Fitting a nanobody to the regulator of nucleoside diphosphate kinase

The nanobody covers a patch of the regulator of nucleoside diphosphate kinase built mainly from beta strands, with helices and loops alongside. Charged and nonpolar side chains lie close together on this surface. The structures, and each verdict on whether an edit helps, hurts or preserves binding, are computed rather than measured.

Target sequence: MKKKQIIVSQHDYDILKTLCYHAPGTDKLREELERALIRKTKIPEDVVRVNSLLQFKDERSGAVREVQLVLPAASNLQLGKLSILSPIGTALLGYSAGDVVDWEVPAGKTQLHILSVVNAEG

Starting nanobody: QVQLQESGGGLVQAGGSLRLSCTTSGFTSDFLHMSWFRQAPGEEREFVGAISSRGGRTDYADSVKGRFTISRDNAKNTFYLQMNSLKTEDTAVYYCAKWVLTESPDSGGGIDYWGQGTQVTVSS

Computed backbone of the complex, before any changes:
């Protein structure tokens, strides 16, 4: 399976690079950011970014899930807000609706199919 | 205790309508996302549609778009699937499902909950 180049706004890139510098366990996110396509203007409306509300399908179980990816300080699991530094955030950042992303956790491997992405300026 | 229960299934003629309900309990009132699935005999479980936790936005599979509508009643902790213009290929067991976020660095970020299912049979 091919690794797609992720798309990240300049604003998000600057914030996320700083977070990765100060937080442990961010090696994978740092690697993705190093190869990202950084855009100063228009980010496609269907690209996952900080504050995106997205729906995705776990292909192993068939489950469809919703989450809003937020900065760590805004995390609130009761409201469906999950840190962008989480495993899900790290896996999906910069991908688009329709993309299928490889996902691996201790319980096994699956693929996450991004069904929809809603962004505030989109 | 977290529970999901579907109801409202039954036998209906093609072209008819049916409304399914999914009653939730044990979830927090702020997590309003819900999805509907269906499974016909010998088939894999198929996504039907979902309602977002925000703004009541809905998404549907192409096969049901324009015929099915998802809604919710927060006061009753109930989600609905209104099925119109039913076809024989809509025959299936219908499930509601809910994903609940957890704080675990090693998990997929949450736990999926499924209802028991309700049978819908569309005759011609």
């Amino acid at each position: 399976m091919k690794k797609k180049q992720i798309i990240v706004s300049q604003h998000d890139y600057d914030i996320l690079k700083t977070l990765c510098y100060h937080a442990p366990g961010t090696d994978k996110l740092r690697e993705e950011l190093e190869r990202a396509l950084i855009r100063k203007t228009k980010i496609p409306e269907d690209v996952v970014r900080v504050n995106s509300l997205l729906q995705f399908k776990d292909e192993r179980s068939g489950a469809v899930r919703e989450v809003q990816l937020v900065l760590p300080a805004a995390s609130n699991l009761q409201l469906g807000k999950l840190s962008i530094l989480s495993p899900i955030g790290t896996a999906l950042l910069g991908y688009s609706a329709g993309d299928v992303v490889d996902w691996e956790v201790p319980a096994g491997k699956t693929q996450l199919h991004i069904l929809s992405v809603v962004n505030a300026e989109g | 205790q977290v529970q999901l229960q579907e109801s409202g299934g039954g036998l209906v003629q093609a072209g008819g309508s049916l409304r399914l309900s999914c009653t939730t309990s044990g979830f927090t009132s702020d997590f309003l996302h819900m999805s509907w699935f269906r499974q016909a005999p010998g088939e894999e479980r198929e996504f039907v549609g979902a309602i977002s936790s925000r703004g009541g936005r809905t998404d549907y599979a192409d096969s049901v778009k324009g015929r099915f509508t998802i809604s919710r009643d927060n006061a009753k902790n109930t989600f609905y699937l209104q099925m119109n213009s039913l076809k024989t290929e809509d025959t299936a067991v219908y499930y509601c499902a809910k994903w609940v976020l957890t704080e675990s660095p090693d998990s997929g970020g949450g736990i999926d909950y499924w209802g028991q299912g309700t049978q819908v049979t569309v005759s011609s």

Numbering is sequential along each chain and follows no antibody scheme. Every edit is made in the nanobody, whose binding loops are CDR1, CDR2 and CDR3. Each mutant is built from and compared with the current lead, initially the starting design.

The first mutant combines S to G at position 52 in CDR2 with S to D at position 104 in CDR3. S52 grazes the target's E66, while S104 has no lasting contact. The pair pushes predicted binding upward, and both edits are kept. D104 stays free and G52 only brushes the target, but binder residues F47 and D59 gain contacts along the target's G62 to V64 strand. Glycine may let the loop settle closer, although neither edit is tested alone.

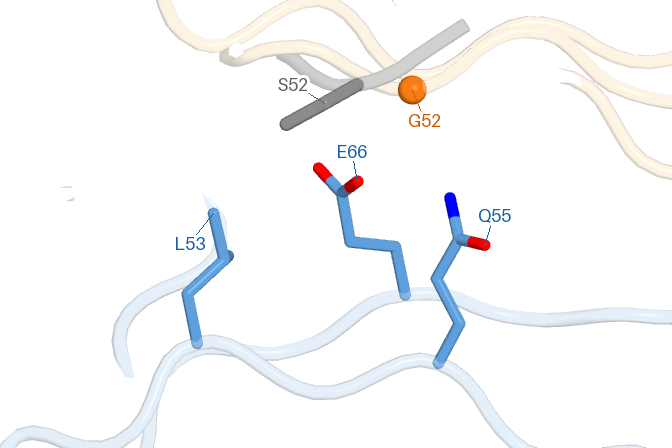
S to G at position 52, with the old residue gray, the new one orange, and target residues L53, Q55 and E66 blue. Here and below, any dashes link polar atoms that lie close in one sampled model; the text counts only contacts that most of the models share.

Next comes G to T at position 55, a CDR2 site with no stable hold on the target. This mutant is predicted to outperform the current lead and replaces it. T55 rests against the target's L53 and E66, hydrogen bonding to E66 through backbone and side chain. Threonine's methyl and hydroxyl groups plausibly suit this mixed patch.

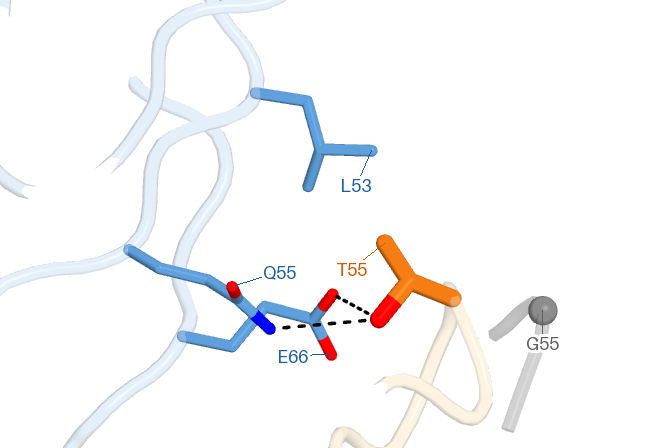
G to T at position 55, with the old binder laid onto the new pose, beside target residues L53, Q55 and E66.

The edit S to T at position 35 alters a CDR1 residue that skims the target's V64 and R65. The result is a far looser predicted binder. T35 hydrogen bonds to the backbone of V64, but binder residues R54 and T55 lose bonds to the target's E66. The extra methyl may shift how the nanobody sits.

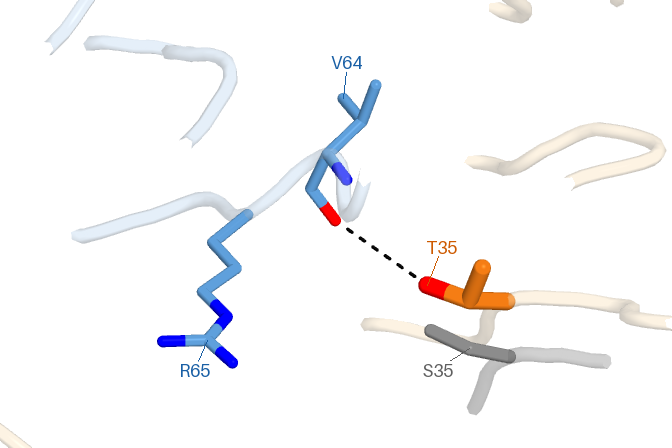
S to T at position 35, beside target residues V64 and R65.

Another mutant pairs G to E at position 52 with P to L at position 105, sites that lightly touch the target's E66 and P87, respectively. Predicted binding falls sharply. L105 packs against P87, but E52 brings its negative charge up to E66, and CDR2 loses hydrogen bonds. Repulsion is a likely cause, though the two effects cannot be separated.

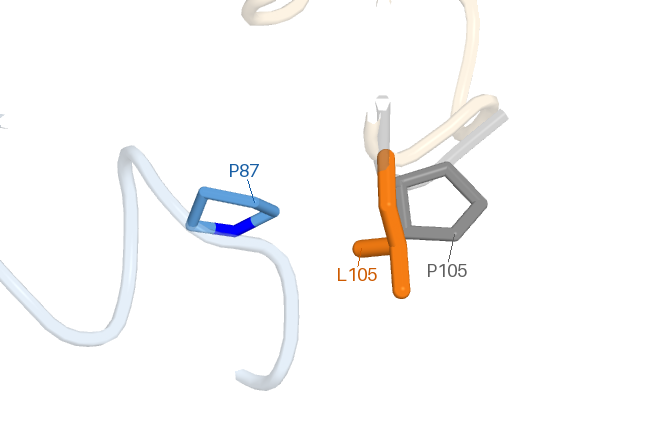
P to L at position 105, beside target residue P87.

The edit L to F at position 101 replaces a CDR3 leucine lying against the target's V67, L77 and G80. This mutant underperforms the current lead in the model. The ring also reaches the target's E66, L82 and I88, while binder residues T55 and E103 lose contacts. Its bulk may displace other parts of the interface.

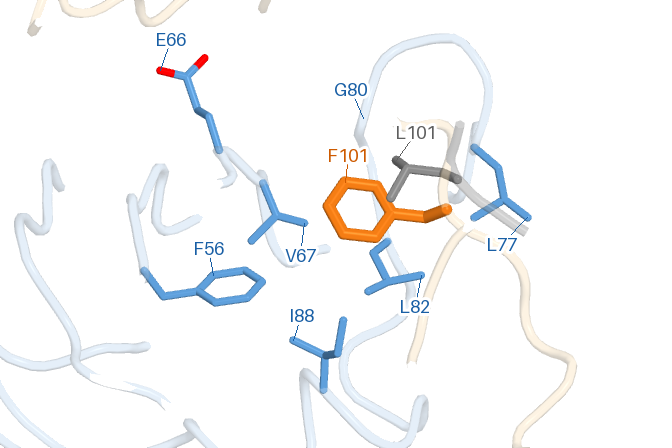
L to F at position 101, among target residues including V67, L77, L82 and I88.

In CDR1, H to I at position 33 removes a ring resting on the target's R65 and E66. The resulting binder is expected to be looser. I33 packs only against E66, and binder residues S53 and R54 lose their backbone bonds to that glutamate. Histidine may support this particular arrangement of CDR2.

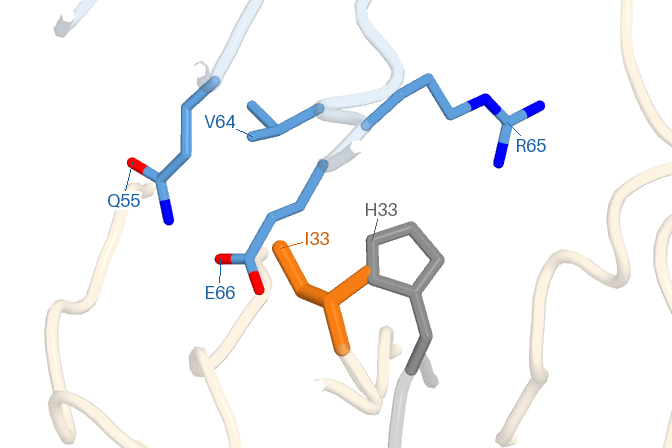
H to I at position 33, beside target residues V64, R65 and E66.

The edit L to P at position 101 again replaces the leucine touching the target's V67, L77 and G80. Predicted binding rises, and this mutant becomes the current lead. P101 meets the target's V67, G80 and L82, and the binder's V100 now lies against the target's L77 and Q78. Compact, rigid proline may shape CDR3 well enough to outweigh the contacts CDR2 loses with the target's E66.

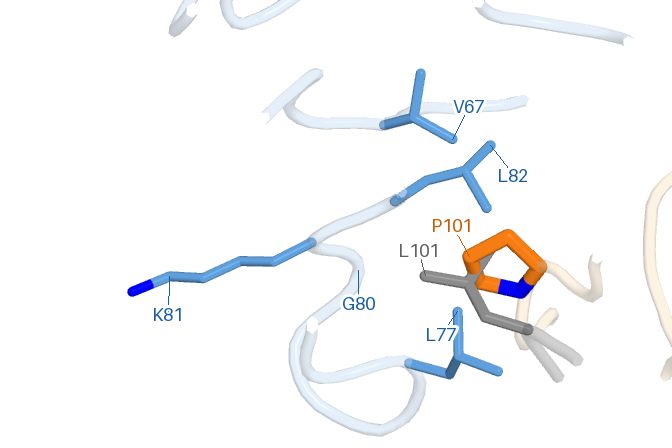
L to P at position 101, beside target residues V67, L77, G80 and L82.

The following mutant carries E to D at position 103 and P to Y at position 105. E103 leans on the target's S86, and P105 grazes the target's P106. The mutant roughly matches the current lead in predicted binding and is not kept. D103 makes only glancing contacts, while Y105 packs against the target's P87, so a loss and a gain may cancel.

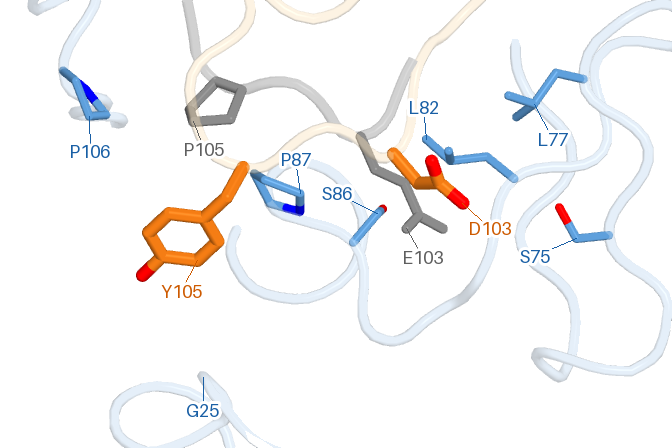
E to D at position 103 and P to Y at position 105, near target residues including S86, P87 and P106.

With G to H at position 52, a ring replaces the glycine that brushes the target's Q55 and E66. The modelled binder is looser. H52 presses against the target's Q55 and V64, while the binder's R57 trades its packing on the target's Q55 and S116 for a hydrogen bond to S116. A large side chain here probably crowds its neighbors.

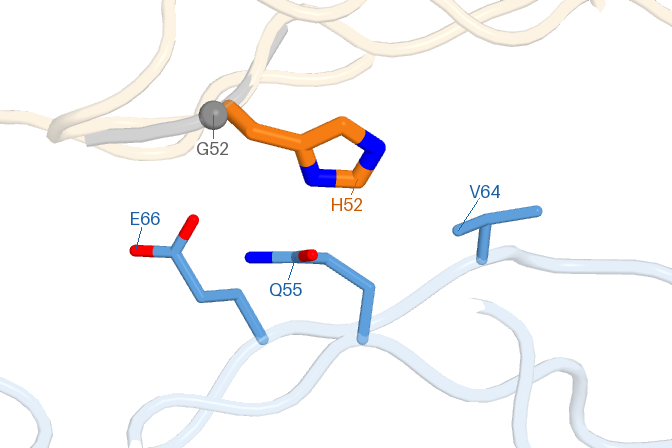
G to H at position 52, beside target residues Q55, V64 and E66.

The edit W to L at position 99 shrinks a CDR3 residue covering the target's R65 and V67. It drives predicted binding steeply downward. L99 reaches only R65, and binder residues V100 and P101 also lose contacts. The broad indole ring likely both covers the strand and braces the loop.

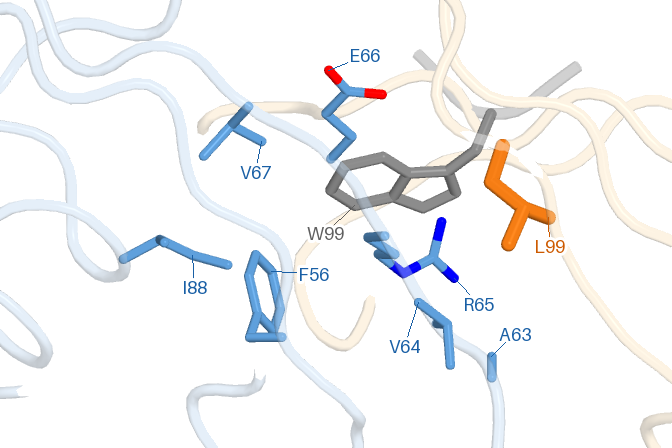
W to L at position 99, among target residues including F56, R65, V67 and I88.

Another pair is P to K at position 101 and E to N at position 103. P101 sits against the target's V67, G80 and L82, and E103 against its S86. This mutant is predicted to fall far short of the current lead. The model cannot place it reliably, so contacts offer no explanation, although lysine's charge would seem ill suited to that nonpolar patch.

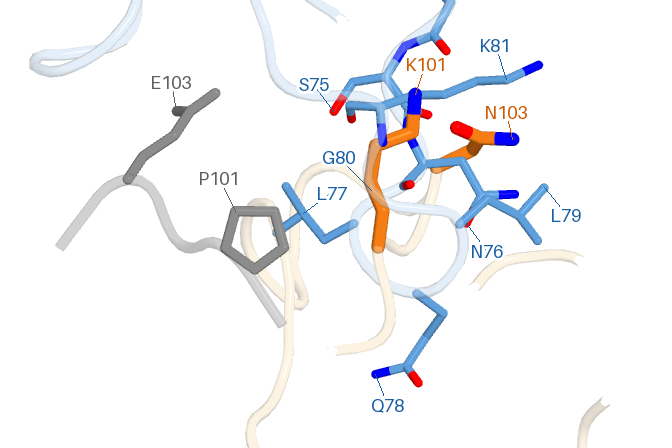
P to K at position 101 and E to N at position 103, laid onto the earlier design's pose, beside target residues A74 through K81.

The edit H to I at position 33 returns, now with the binder's P101 present and histidine still resting on the target's R65 and E66. The result is predicted to bind about as tightly as the current lead, which stays. I33 contacts the target's V64, R65 and E66, and CDR2 keeps its bonds. The cost of an edit evidently can depend on another loop.

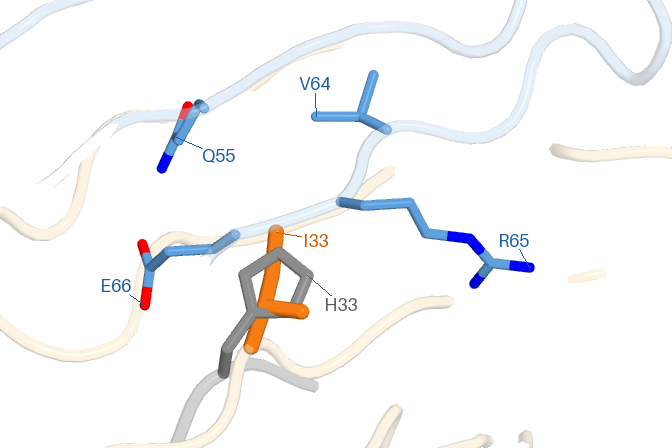
H to I at position 33, near target residues Q55, V64, R65 and E66.

The next mutant joins P to L at position 101 with P to D at position 105. The former proline contacts the target's V67, G80 and L82, and the latter skims its P106. Computed binding drops sharply. L101 resumes its earlier contacts and D105 meets the target's P87, but the binder's V100 leaves the target's L77 and Q78. This fits a loop-shaping role for P101, though the edit at 105 may add to the loss.

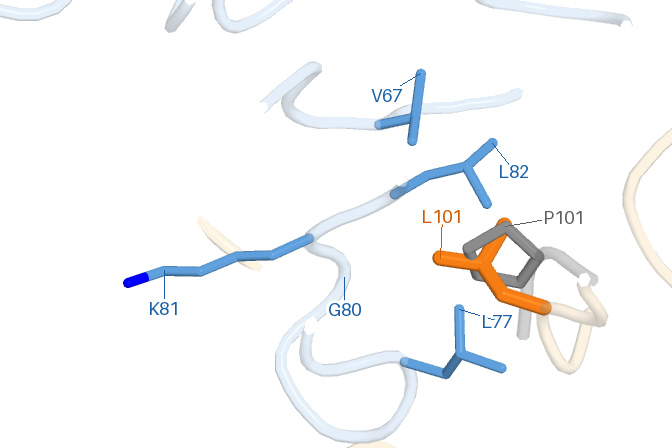
P to L at position 101, beside target residues V67, L77, G80 and L82.

In CDR2, R to K at position 57 replaces an arginine that hydrogen bonds to the target's Q55 and lies against both Q55 and S116. The mutant is expected to underperform the current lead. K57 scarcely reaches either residue. Since charge is preserved, arginine's reach and flat, hydrogen-bonding tip are probably what matter.

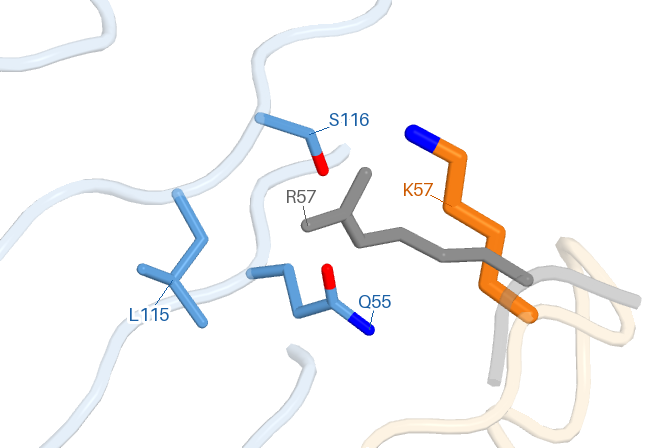
R to K at position 57, beside target residues Q55, L115 and S116.

The edit D to L at position 112 changes a CDR3 aspartate that forms a salt bridge with the target's R65. The result is a much looser predicted binder. L112 finds no lasting partner, and new packing elsewhere does not compensate, which suggests that the charge pair is an anchor.

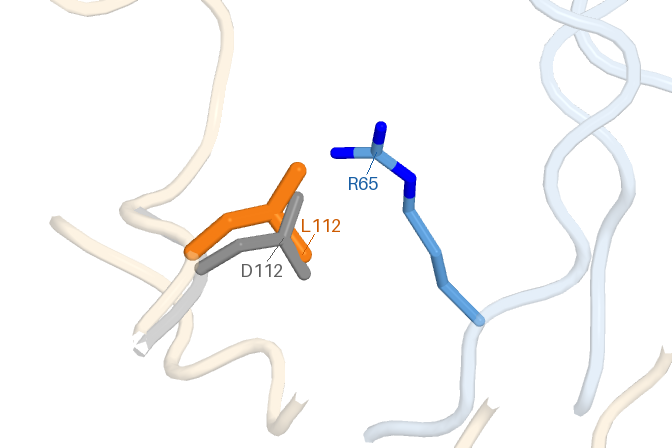
D to L at position 112, beside target residue R65.

The edit E to Q at position 103 neutralizes the side chain leaning on the target's S86. Predicted binding hardly moves, and the edit is not kept. Q103 adds packing on the target's L77 and L82 and a hydrogen bond to the backbone of its S83. The contacts do not explain why these additions bring no gain.

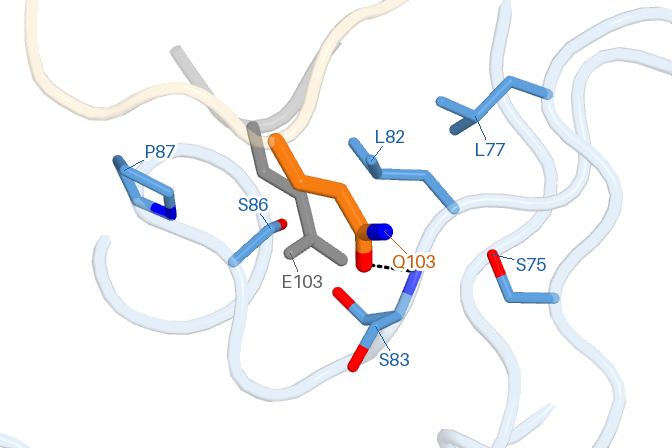
E to Q at position 103, among target residues including L77, L82, S83 and S86.

The best design overall carries S to G at position 52, G to T at position 55, L to P at position 101 and S to D at position 104. It is predicted to bind far better than the start, with moderate confidence in the modelled interface.

Final nanobody: QVQLQESGGGLVQAGGSLRLSCTTSGFTSDFLHMSWFRQAPGEEREFVGAIGSRTGRTDYADSVKGRFTISRDNAKNTFYLQMNSLKTEDTAVYYCAKWVPTEDPDSGGGIDYWGQGTQVTVSS

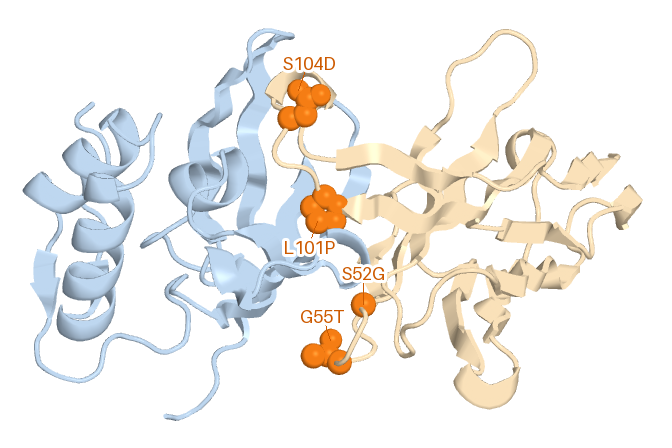
The whole final complex, with the target pale blue, the binder pale orange and side chains that differ from the start as orange spheres.

The predictions favor a binder that grips the target's V64 to V67 strand. On the binder, that means a broad aromatic ring at 99, an acid at 112 facing the target's R65, and S53 hydrogen bonding to the target's E66, with F47 and D59 covering the target's V64. They also favor arginine at 57, compact proline at 101 and room at 52. Threonine at 55 helps when introduced, although its contacts fade once P101 is present.

Binder position 103 tolerates glutamine, and 33 tolerates isoleucine when P101 is in place. The predictions disfavor bulk at 52, and probably negative charge there, along with threonine at 35, phenylalanine at 101, lysine at 57 and leucine at 99 or 112. Extra contacts at one position tend not to pay when they unsettle the rest of the interface.